# Antibody changes against a Ferrimonas DUF3718 protein

The target is a DUF3718 domain-containing protein from Ferrimonas.

Target sequence: MKTLLLASAVLMTTTVGATEFVAADNSRETKLCMAAATANTLQMNVAIDRSGYKLQSIARGIACNDEPINFFAARYNDDQRVVDRLNRHSRTKAKVNITDLARNENKTIIIGGSAVQ

Starting antibody Fv, numbered sequentially along each chain: VH: QVQLVQSGAEVKKPGSSVKVSCKASGGTFGFRRFSWVRQAPGQGLEWMGWILTGAGTTNYAQKFQGRVIITADESSNTAYMELNSLKSEDTAVYYCAKHASPSDLGDDPNAFLIIAIWGQGTMVTVSS VL: DIVLTQTPLSLPVSLGDQASISCRSSQSLLAKIANLLFHWYLQKPGQSPKLLIYKASNRASGVPDRFSGSGSGTDFTLKISRVEAEDLGVYFCSQPSLGLTYTFGAGTKLELK

Computed backbone of the complex, before any changes:
């Protein structure tokens, strides 16, 4: 029975405020995107270290939900240090909009990460 | 508004290959996701795979793994689908289709999940 | 792969009728996640498919309000309150896996009696 639970039993979910983030798969790119949306600085450092990618490769080469990871982090992560670190190594700087009310709505966001081959 | 224009109809022999193009115009460029979907005469829709442009990442339906190659040329905003080792059952209309972007749906982060804009289709006929 | 079972496969109607089309997904997800992944397409005769309803219940741009979608978990329904001639064609449901592999239902042909 190939189930299966396919997505259910192995779903990685993280809640920040009223927003629930659901990993689409177990790839290291998706794990980096989950951290970009939800991690504090220490957790992000661990995620980067475990990925096997260099930070510049992440900042320039990872897309989250079809946008660059630094823009994705700027949209969802309230730890500005994570956003600033990704911005420093990116080709284009993302601006953080503190007045973005998207985080105040009950939302489920499915996260899918991809990398340049 | 994005428009997708595909290459013209093709007639192929069994065992050969076909490469269909899909030119995107009228929208922003960058990370974009394009699917290829085919429809045999009188039949339903069958997803073949997608590419994320910019990243170059692909995902193929298991049925087509090993026979399909999806590529993109960023400079011409054109996606391609190549299907190898053609058989008569590969006779179909082949569609390219663009997934939505967050900006298309009011900054919806789940837009990438939605196949939104379809090309006109390309008929590929495989016959002896 | 996900199997999407549409019923009926053919739906003959008169203009002005109400129509209801069902799609059942083999994918067992929490309802809120399943609904985010679920979409309806209409292919009119001789045309490419077009997005009709996204995320189970949201009408695409330009879609009249006589179309409504609903769903819970594995069971999804498309309703047309009063069928018009422009509504004739084949309706397809679609729901990707979380790994972003896509499947379509076999289609429901809405046609005149």
């Amino acid at each position: 029975m190939k189930t299966l639970l396919l997505a259910s039993a192995v779903l990685m979910t993280t809640t920040v405020g009223a927003t629930e983030f659901v990993a689409a798969d177990n790839s290291r790119e998706t794990k980096l995107c989950m951290a970009a949306a939800t991690a504090n600085t220490l957790q992000m450092n661990v995620a980067i270290d475990r990925s096997g990618y260099k930070l510049q490769s992440i900042a320039r080469g990872i897309a989250c939900n079809d946008e660059p990871i630094n823009f994705f982090a700027a949209r969802y992560n309230d730890d500005q240090r994570v956003v600033d670190r990704l911005n420093r190594h990116s080709r284009t700087k993302a601006k953080v909009n503190i007045t973005d009310l998207a985080r105040n709505e009950n939302k489920t966001i499915i996260i899918g990460g991809s990398a340049v081959q | 508004q994005v428009q997708l224009v595909q290459s013209g109809a093709e007639v192929k022999k069994p065992g050969s290959s076909v490469k269909v193009s899909c030119k995107a115009s009228g929208g922003t460029f960058g990370f974009r996701r394009f699917s290829w979907v085919r429809q045999a005469p009188g039949q339903g829709l069958e997803w073949m795979g997608w590419i994320l442009t910019g990243a170059g990442t692909t995902n193929y339906a298991q049925k087509f793994q090993g026979r399909v190659i999806i590529t993109a040329d960023e400079s011409s905003n054109t996606a391609y689908m190549e299907l190898n080792s053609l058989k008569s059952e590969d006779t179909a209309v082949y569609y390219c289709a663009k997934h939505a972007s967050p900006s298309d749906l009011g900054d919806d982060p789940n837009a990438f999940l939605i196949i939104a804009i379809w090309g006109q289709g390309t008929m590929v006929t495989v016959s002896s | 792969d996900i199997v999407l079972t549409q019923t009926p496969l053919s739906l003959p109607v008169s203009l002005g009728d109400q129509a209801s089309i069902s799609c059942r997904s083999s994918q067992s997800l929490l309802a809120k996640i399943a609904n985010l992944l679920f979409h309806w397409y209409l292919q009119k005769p001789g045309q490419s498919p077009k997005l009709l309803i996204y995320k189970a219940s949201n009408r695409a741009s330009g879609v009249p309000d006589r179309f409504s979608g609903s769903g819970s978990g594995t069971d999804f329904t498309l309703k047309i309150s009063r069928v018009e001639a422009e509504d004739l064609g084949v309706y397809f449901c679609s729901q990707p896996s979380l790994g972003l592999t896509y499947t379509f239902g076999a289609g429901t042909k809405l046609e005149l009696k």

All structures here are computed, and every statement about binding is a prediction drawn from the modeled interface rather than a measurement.

## Around target Thr108 and Ile110

The first candidate, light-chain L36P, ranks worse than the starting design. Leu36 in CDR-L1 rests against target Thr108 and Ile110, whereas proline keeps no stable contact. Light-chain Ile33 picks up Thr108 and light-chain Leu100 reaches target Ala24, but light-chain Leu98 loses Ile110. Proline probably covers this strand less well and may also distort the loop, so leucine stays.

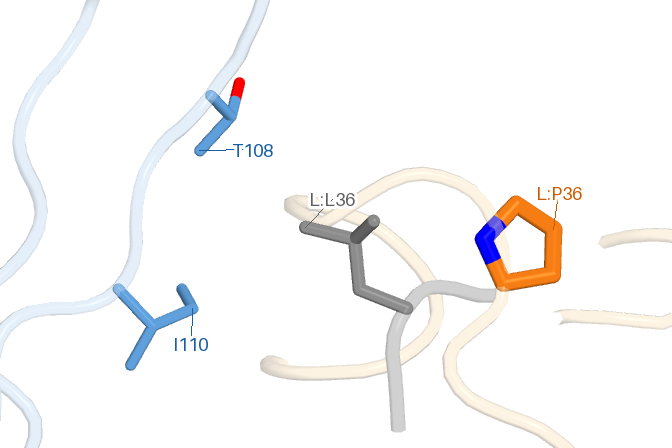
Light-chain L36P beside target Thr108 and Ile110, with the old side chain gray, the new one orange and target residues blue. The close-ups each come from a single predicted structure, whose polar contacts are dashed; only those that persist from model to model count as bonds in the text.

Heavy-chain N110P is predicted to bind far more weakly. The Asn110 side chain in CDR-H3 hydrogen-bonds to the backbone of target Thr108 and Ile110. With proline, the model cannot place the antibody reliably, so there are no new contacts to compare. Proline has no amide side chain to make those bonds and restricts the backbone, and either could explain the drop. The starting sequence remains the working design.

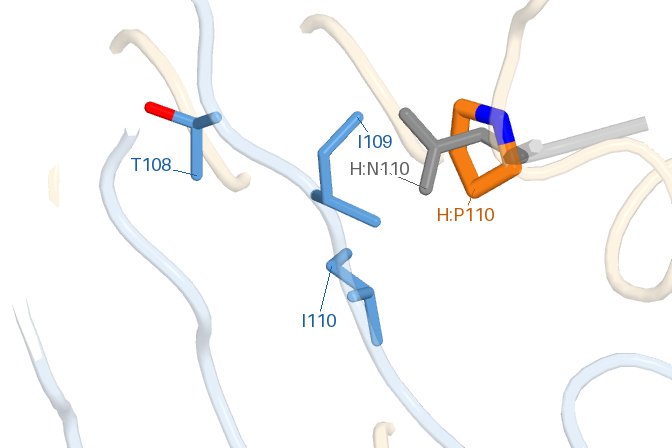
Heavy-chain N110P with target Thr108, Ile109 and Ile110.

## Target Ala63 to Arg75 and nearby residues

With heavy-chain P102L, predicted binding is improved. Pro102 in CDR-H3 has no lasting contact with the target, while leucine reaches the helical target residue Arg75. Arginine has a hydrocarbon stem beneath its charged tip, which can make a good partner for a nonpolar side chain. That added packing is a plausible source of the gain, and Leu102 joins the working design.

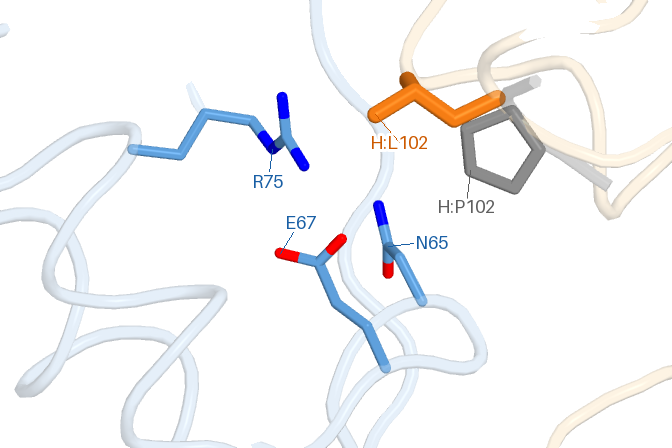
Heavy-chain P102L with target Asn65, Glu67 and Arg75.

Heavy-chain F31Y leaves predicted binding essentially unchanged. Phe31 in CDR-H1 lies across target Ala63, Asp66, Glu67 and Pro68, and tyrosine keeps all but Glu67. The ring seems to sit much as before, with no evident benefit from the hydroxyl. Phenylalanine is retained.

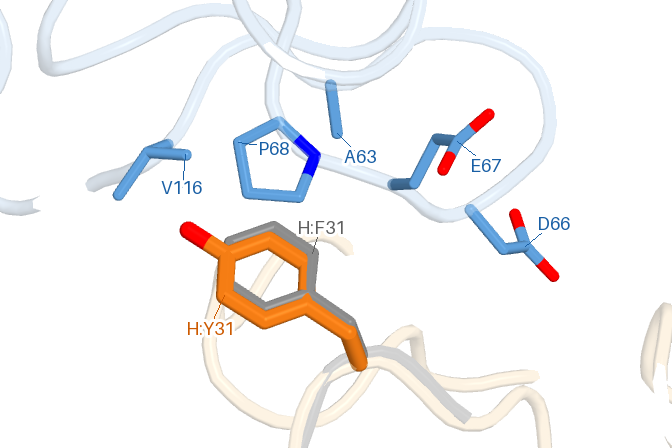
Heavy-chain F31Y with target Ala63, Asp66, Glu67, Pro68 and Val116.

The next candidate, heavy-chain P109E, ranks about level with the working design. Pro109 in CDR-H3 touches target Ile109 and makes a backbone hydrogen bond to target Asn65. Glutamate gives up that bond, keeps Ile109, and adds packing on target Tyr76 and Lys107, with a salt bridge to the lysine. The gains and losses may cancel, especially since pairing charges means stripping water from them. Proline stays.

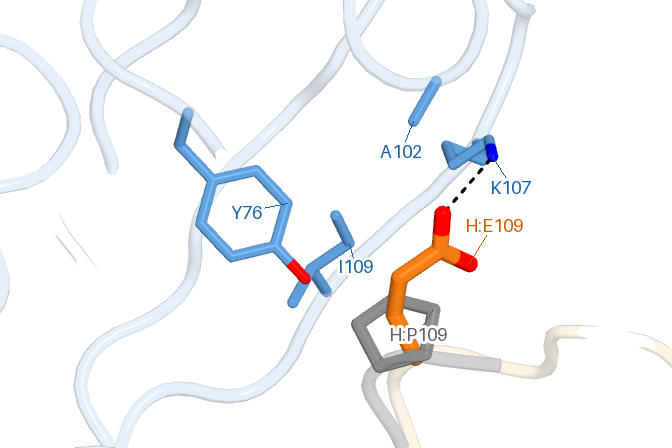
Heavy-chain P109E with target Tyr76, Lys107 and Ile109.

## CDR-L3 near target Ala24

Light-chain L98R is predicted to be harmless, though no better. Leu98 sits against target Leu11, Ala24 and Ile110, while arginine only grazes target Ala9, Ala24 and Asn26. Light-chain Leu37 also loses Ile110, and light-chain Leu100 gains Ala24. That neighbor may partly compensate, or the leucine's packing may contribute little. The change is not kept.

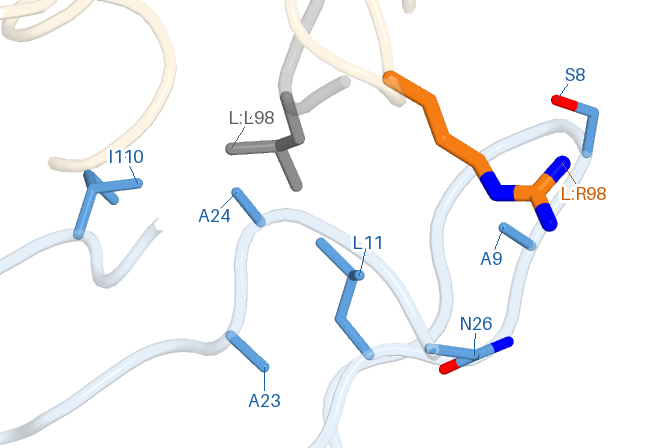
Light-chain L98R with target Ala9, Leu11, Ala24, Asn26 and Ile110.

## Around target Asp66

The calculation neither favors nor disfavors heavy-chain F31T. Threonine merely brushes target Asp66, giving up the ring's contacts with target Ala63, Glu67 and Pro68. The backbone hydrogen bond between heavy-chain Ala55 and target Gln117 also disappears. Since phenylalanine, tyrosine and threonine rank alike, position 31 appears to matter less than its broad contact suggests. Phe31 stays.

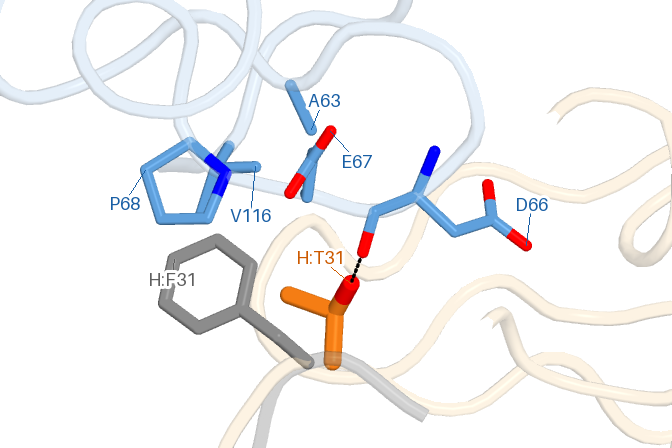
Heavy-chain F31T with target Ala63, Asp66, Glu67 and Pro68.

Heavy-chain F112L ranks far worse than the working design. Phe112 in CDR-H3 lies against target Asn65 and Asp66, and leucine holds on to Asn65 alone. Both side chains are hydrophobic, so the difference probably lies in shape: a broad, flat ring may fill this space or brace the loop in a way leucine cannot. The lost contact alone hardly accounts for so large a drop. Phenylalanine is kept.

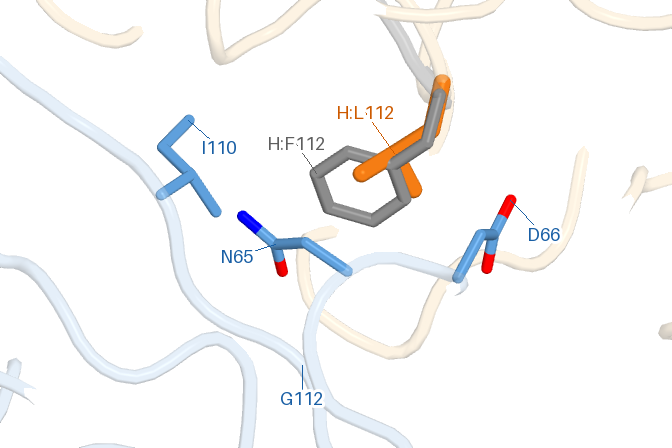
Heavy-chain F112L with target Asn65, Asp66, Ile110 and Gly112.

The candidate carrying heavy-chain R33K is predicted to bind more tightly. Arginine and lysine at this CDR-H1 position both pack against target Asp66 and form a salt bridge with it. Elsewhere, heavy-chain Pro109 loses its backbone hydrogen bond to target Asn65. These contacts do not explain the improvement, although lysine's smaller charged group might fit more easily. Lys33 enters the working design alongside Leu102.

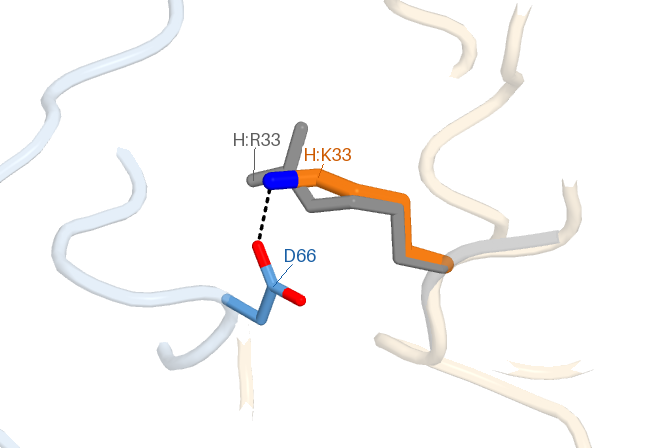
Heavy-chain R33K with target Asp66.

## CDR-H2 and the target's C-terminal end

Heavy-chain A55L is favored by the calculation. Ala55 touches target Val116 and shares a backbone-to-backbone hydrogen bond with target Gln117. Leucine preserves both and extends to target Gly61, Ile62 and Ala63, while heavy-chain Thr58 gains hydrogen bonds to Gln117 through its backbone and side chain. The larger nonpolar group likely fills space that alanine leaves open, bridging separate stretches of the target and perhaps steadying its tail. Leu55 is carried forward.

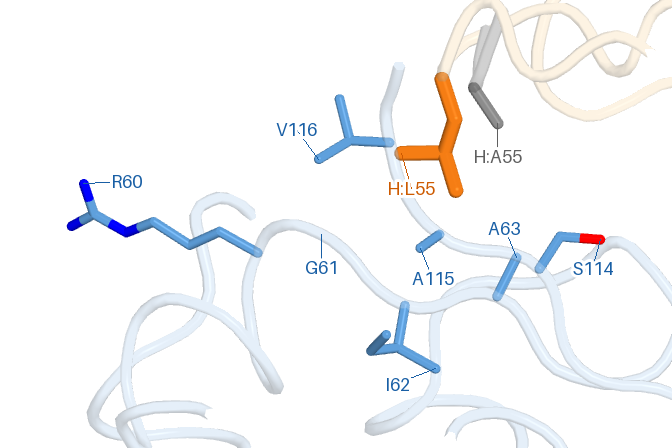
Heavy-chain A55L with target Gly61, Ile62, Ala63 and Val116.

Predicted binding is reduced by heavy-chain L55S. Serine keeps target Val116 but loses target Gly61, Ile62 and Ala63, along with the backbone bond to target Gln117. Farther away, light-chain Leu98 gains a contact with target Leu11. Leucine outranks both alanine and serine, which suggests that this spot rewards nonpolar bulk. The working design keeps Leu55.

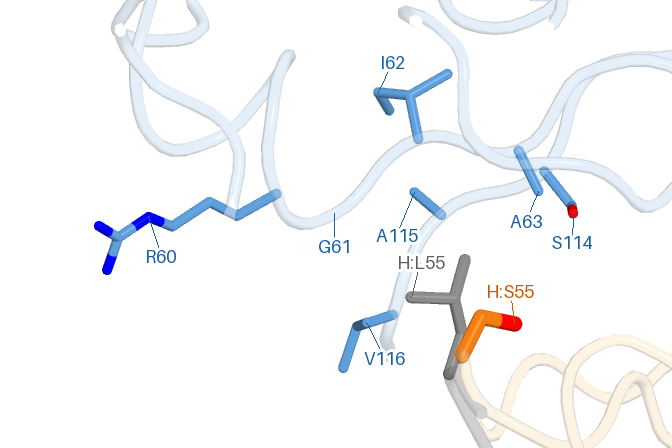
Heavy-chain L55S with target Gly61, Ile62, Ala63 and Val116.

## CDR-L1 and an outlying CDR-H3 position

Light-chain L29V makes no appreciable difference to predicted binding. Leu29 in CDR-L1 only skims target Leu6, and the shorter valine has no persistent contact. There is apparently little to lose here, and leucine stays.

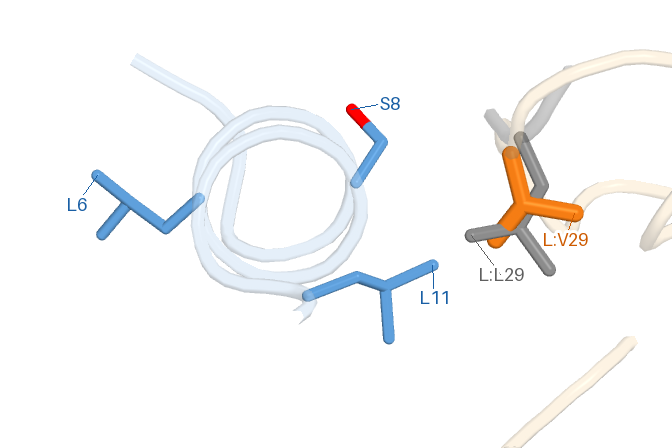
Light-chain L29V with target Leu6, Ser8 and Leu11.

For heavy-chain G106D, the ranking is about the same. Neither glycine nor aspartate at this CDR-H3 position holds a contact with the target, though light-chain Leu98 gains target Leu11. The added charge presumably sits in solvent, where it costs little and offers little. Glycine is retained.

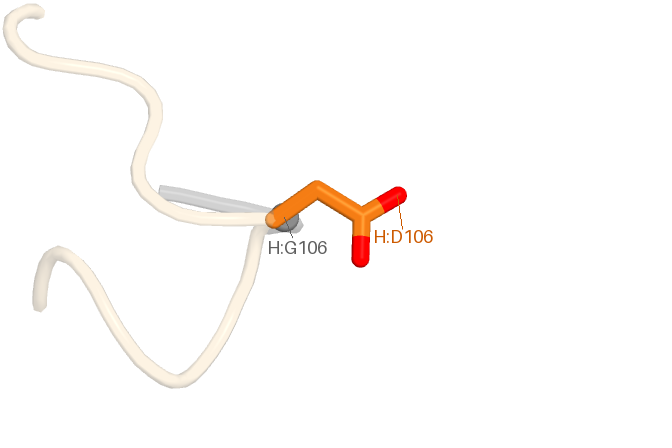
Heavy-chain G106D, with no target residue close enough to be drawn.

Light-chain I33V is predicted to be neutral. Ile33 in CDR-L1 packs against target Val22, and valine, shorter by a carbon, makes only a faint contact with it. This packing seems to be a minor contribution, and the change is not adopted.

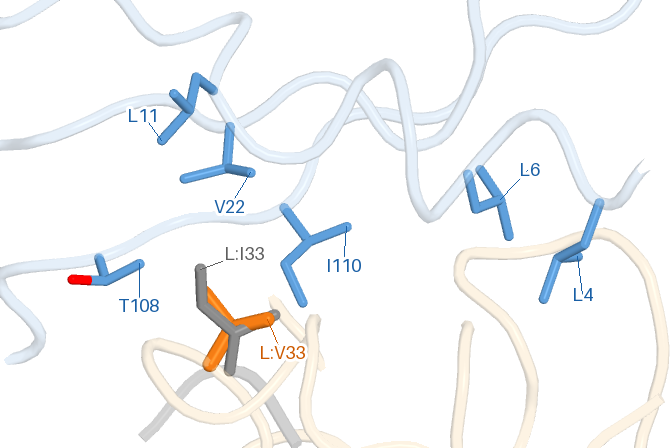
Light-chain I33V with target Val22, Thr108 and Ile110.

## What this target wants

The best design carries heavy-chain R33K+A55L+P102L and the original light chain. It ranks far better than the start, and its predicted interface is confident.

Final sequence: VH: QVQLVQSGAEVKKPGSSVKVSCKASGGTFGFRKFSWVRQAPGQGLEWMGWILTGLGTTNYAQKFQGRVIITADESSNTAYMELNSLKSEDTAVYYCAKHASLSDLGDDPNAFLIIAIWGQGTMVTVSS VL: DIVLTQTPLSLPVSLGDQASISCRSSQSLLAKIANLLFHWYLQKPGQSPKLLIYKASNRASGVPDRFSGSGSGTDFTLKISRVEAEDLGVYFCSQPSLGLTYTFGAGTKLELK

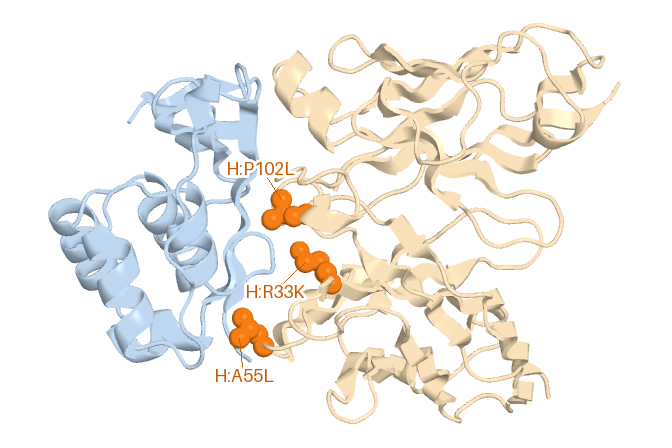
The final complex, with the target pale blue, the antibody pale orange and the side chains that differ from the start shown as orange spheres.

The predictions favor a CDR-H3 that keeps heavy-chain Asn110 bonded to the backbone of target Thr108 and Ile110, and the ring of heavy-chain Phe112 against target Asn65, Asp66 and Ile110. Around that core they favor leucine at heavy-chain 55 for target Gly61 to Ala63 and Val116, at heavy-chain 102 for target Arg75, and at light-chain 36 for target Thr108 and Ile110. Opposite target Asp66, they prefer lysine to arginine at heavy-chain 33, though no uncharged residue is tested there.

Heavy-chain positions 31, 106 and 109 and light-chain positions 29, 33 and 98 tolerate the changes tried without a predicted gain, even when a salt bridge is added. The calculation argues against proline at heavy-chain 110 or light-chain 36, leucine in place of the ring at heavy-chain 112, and a small side chain at heavy-chain 55.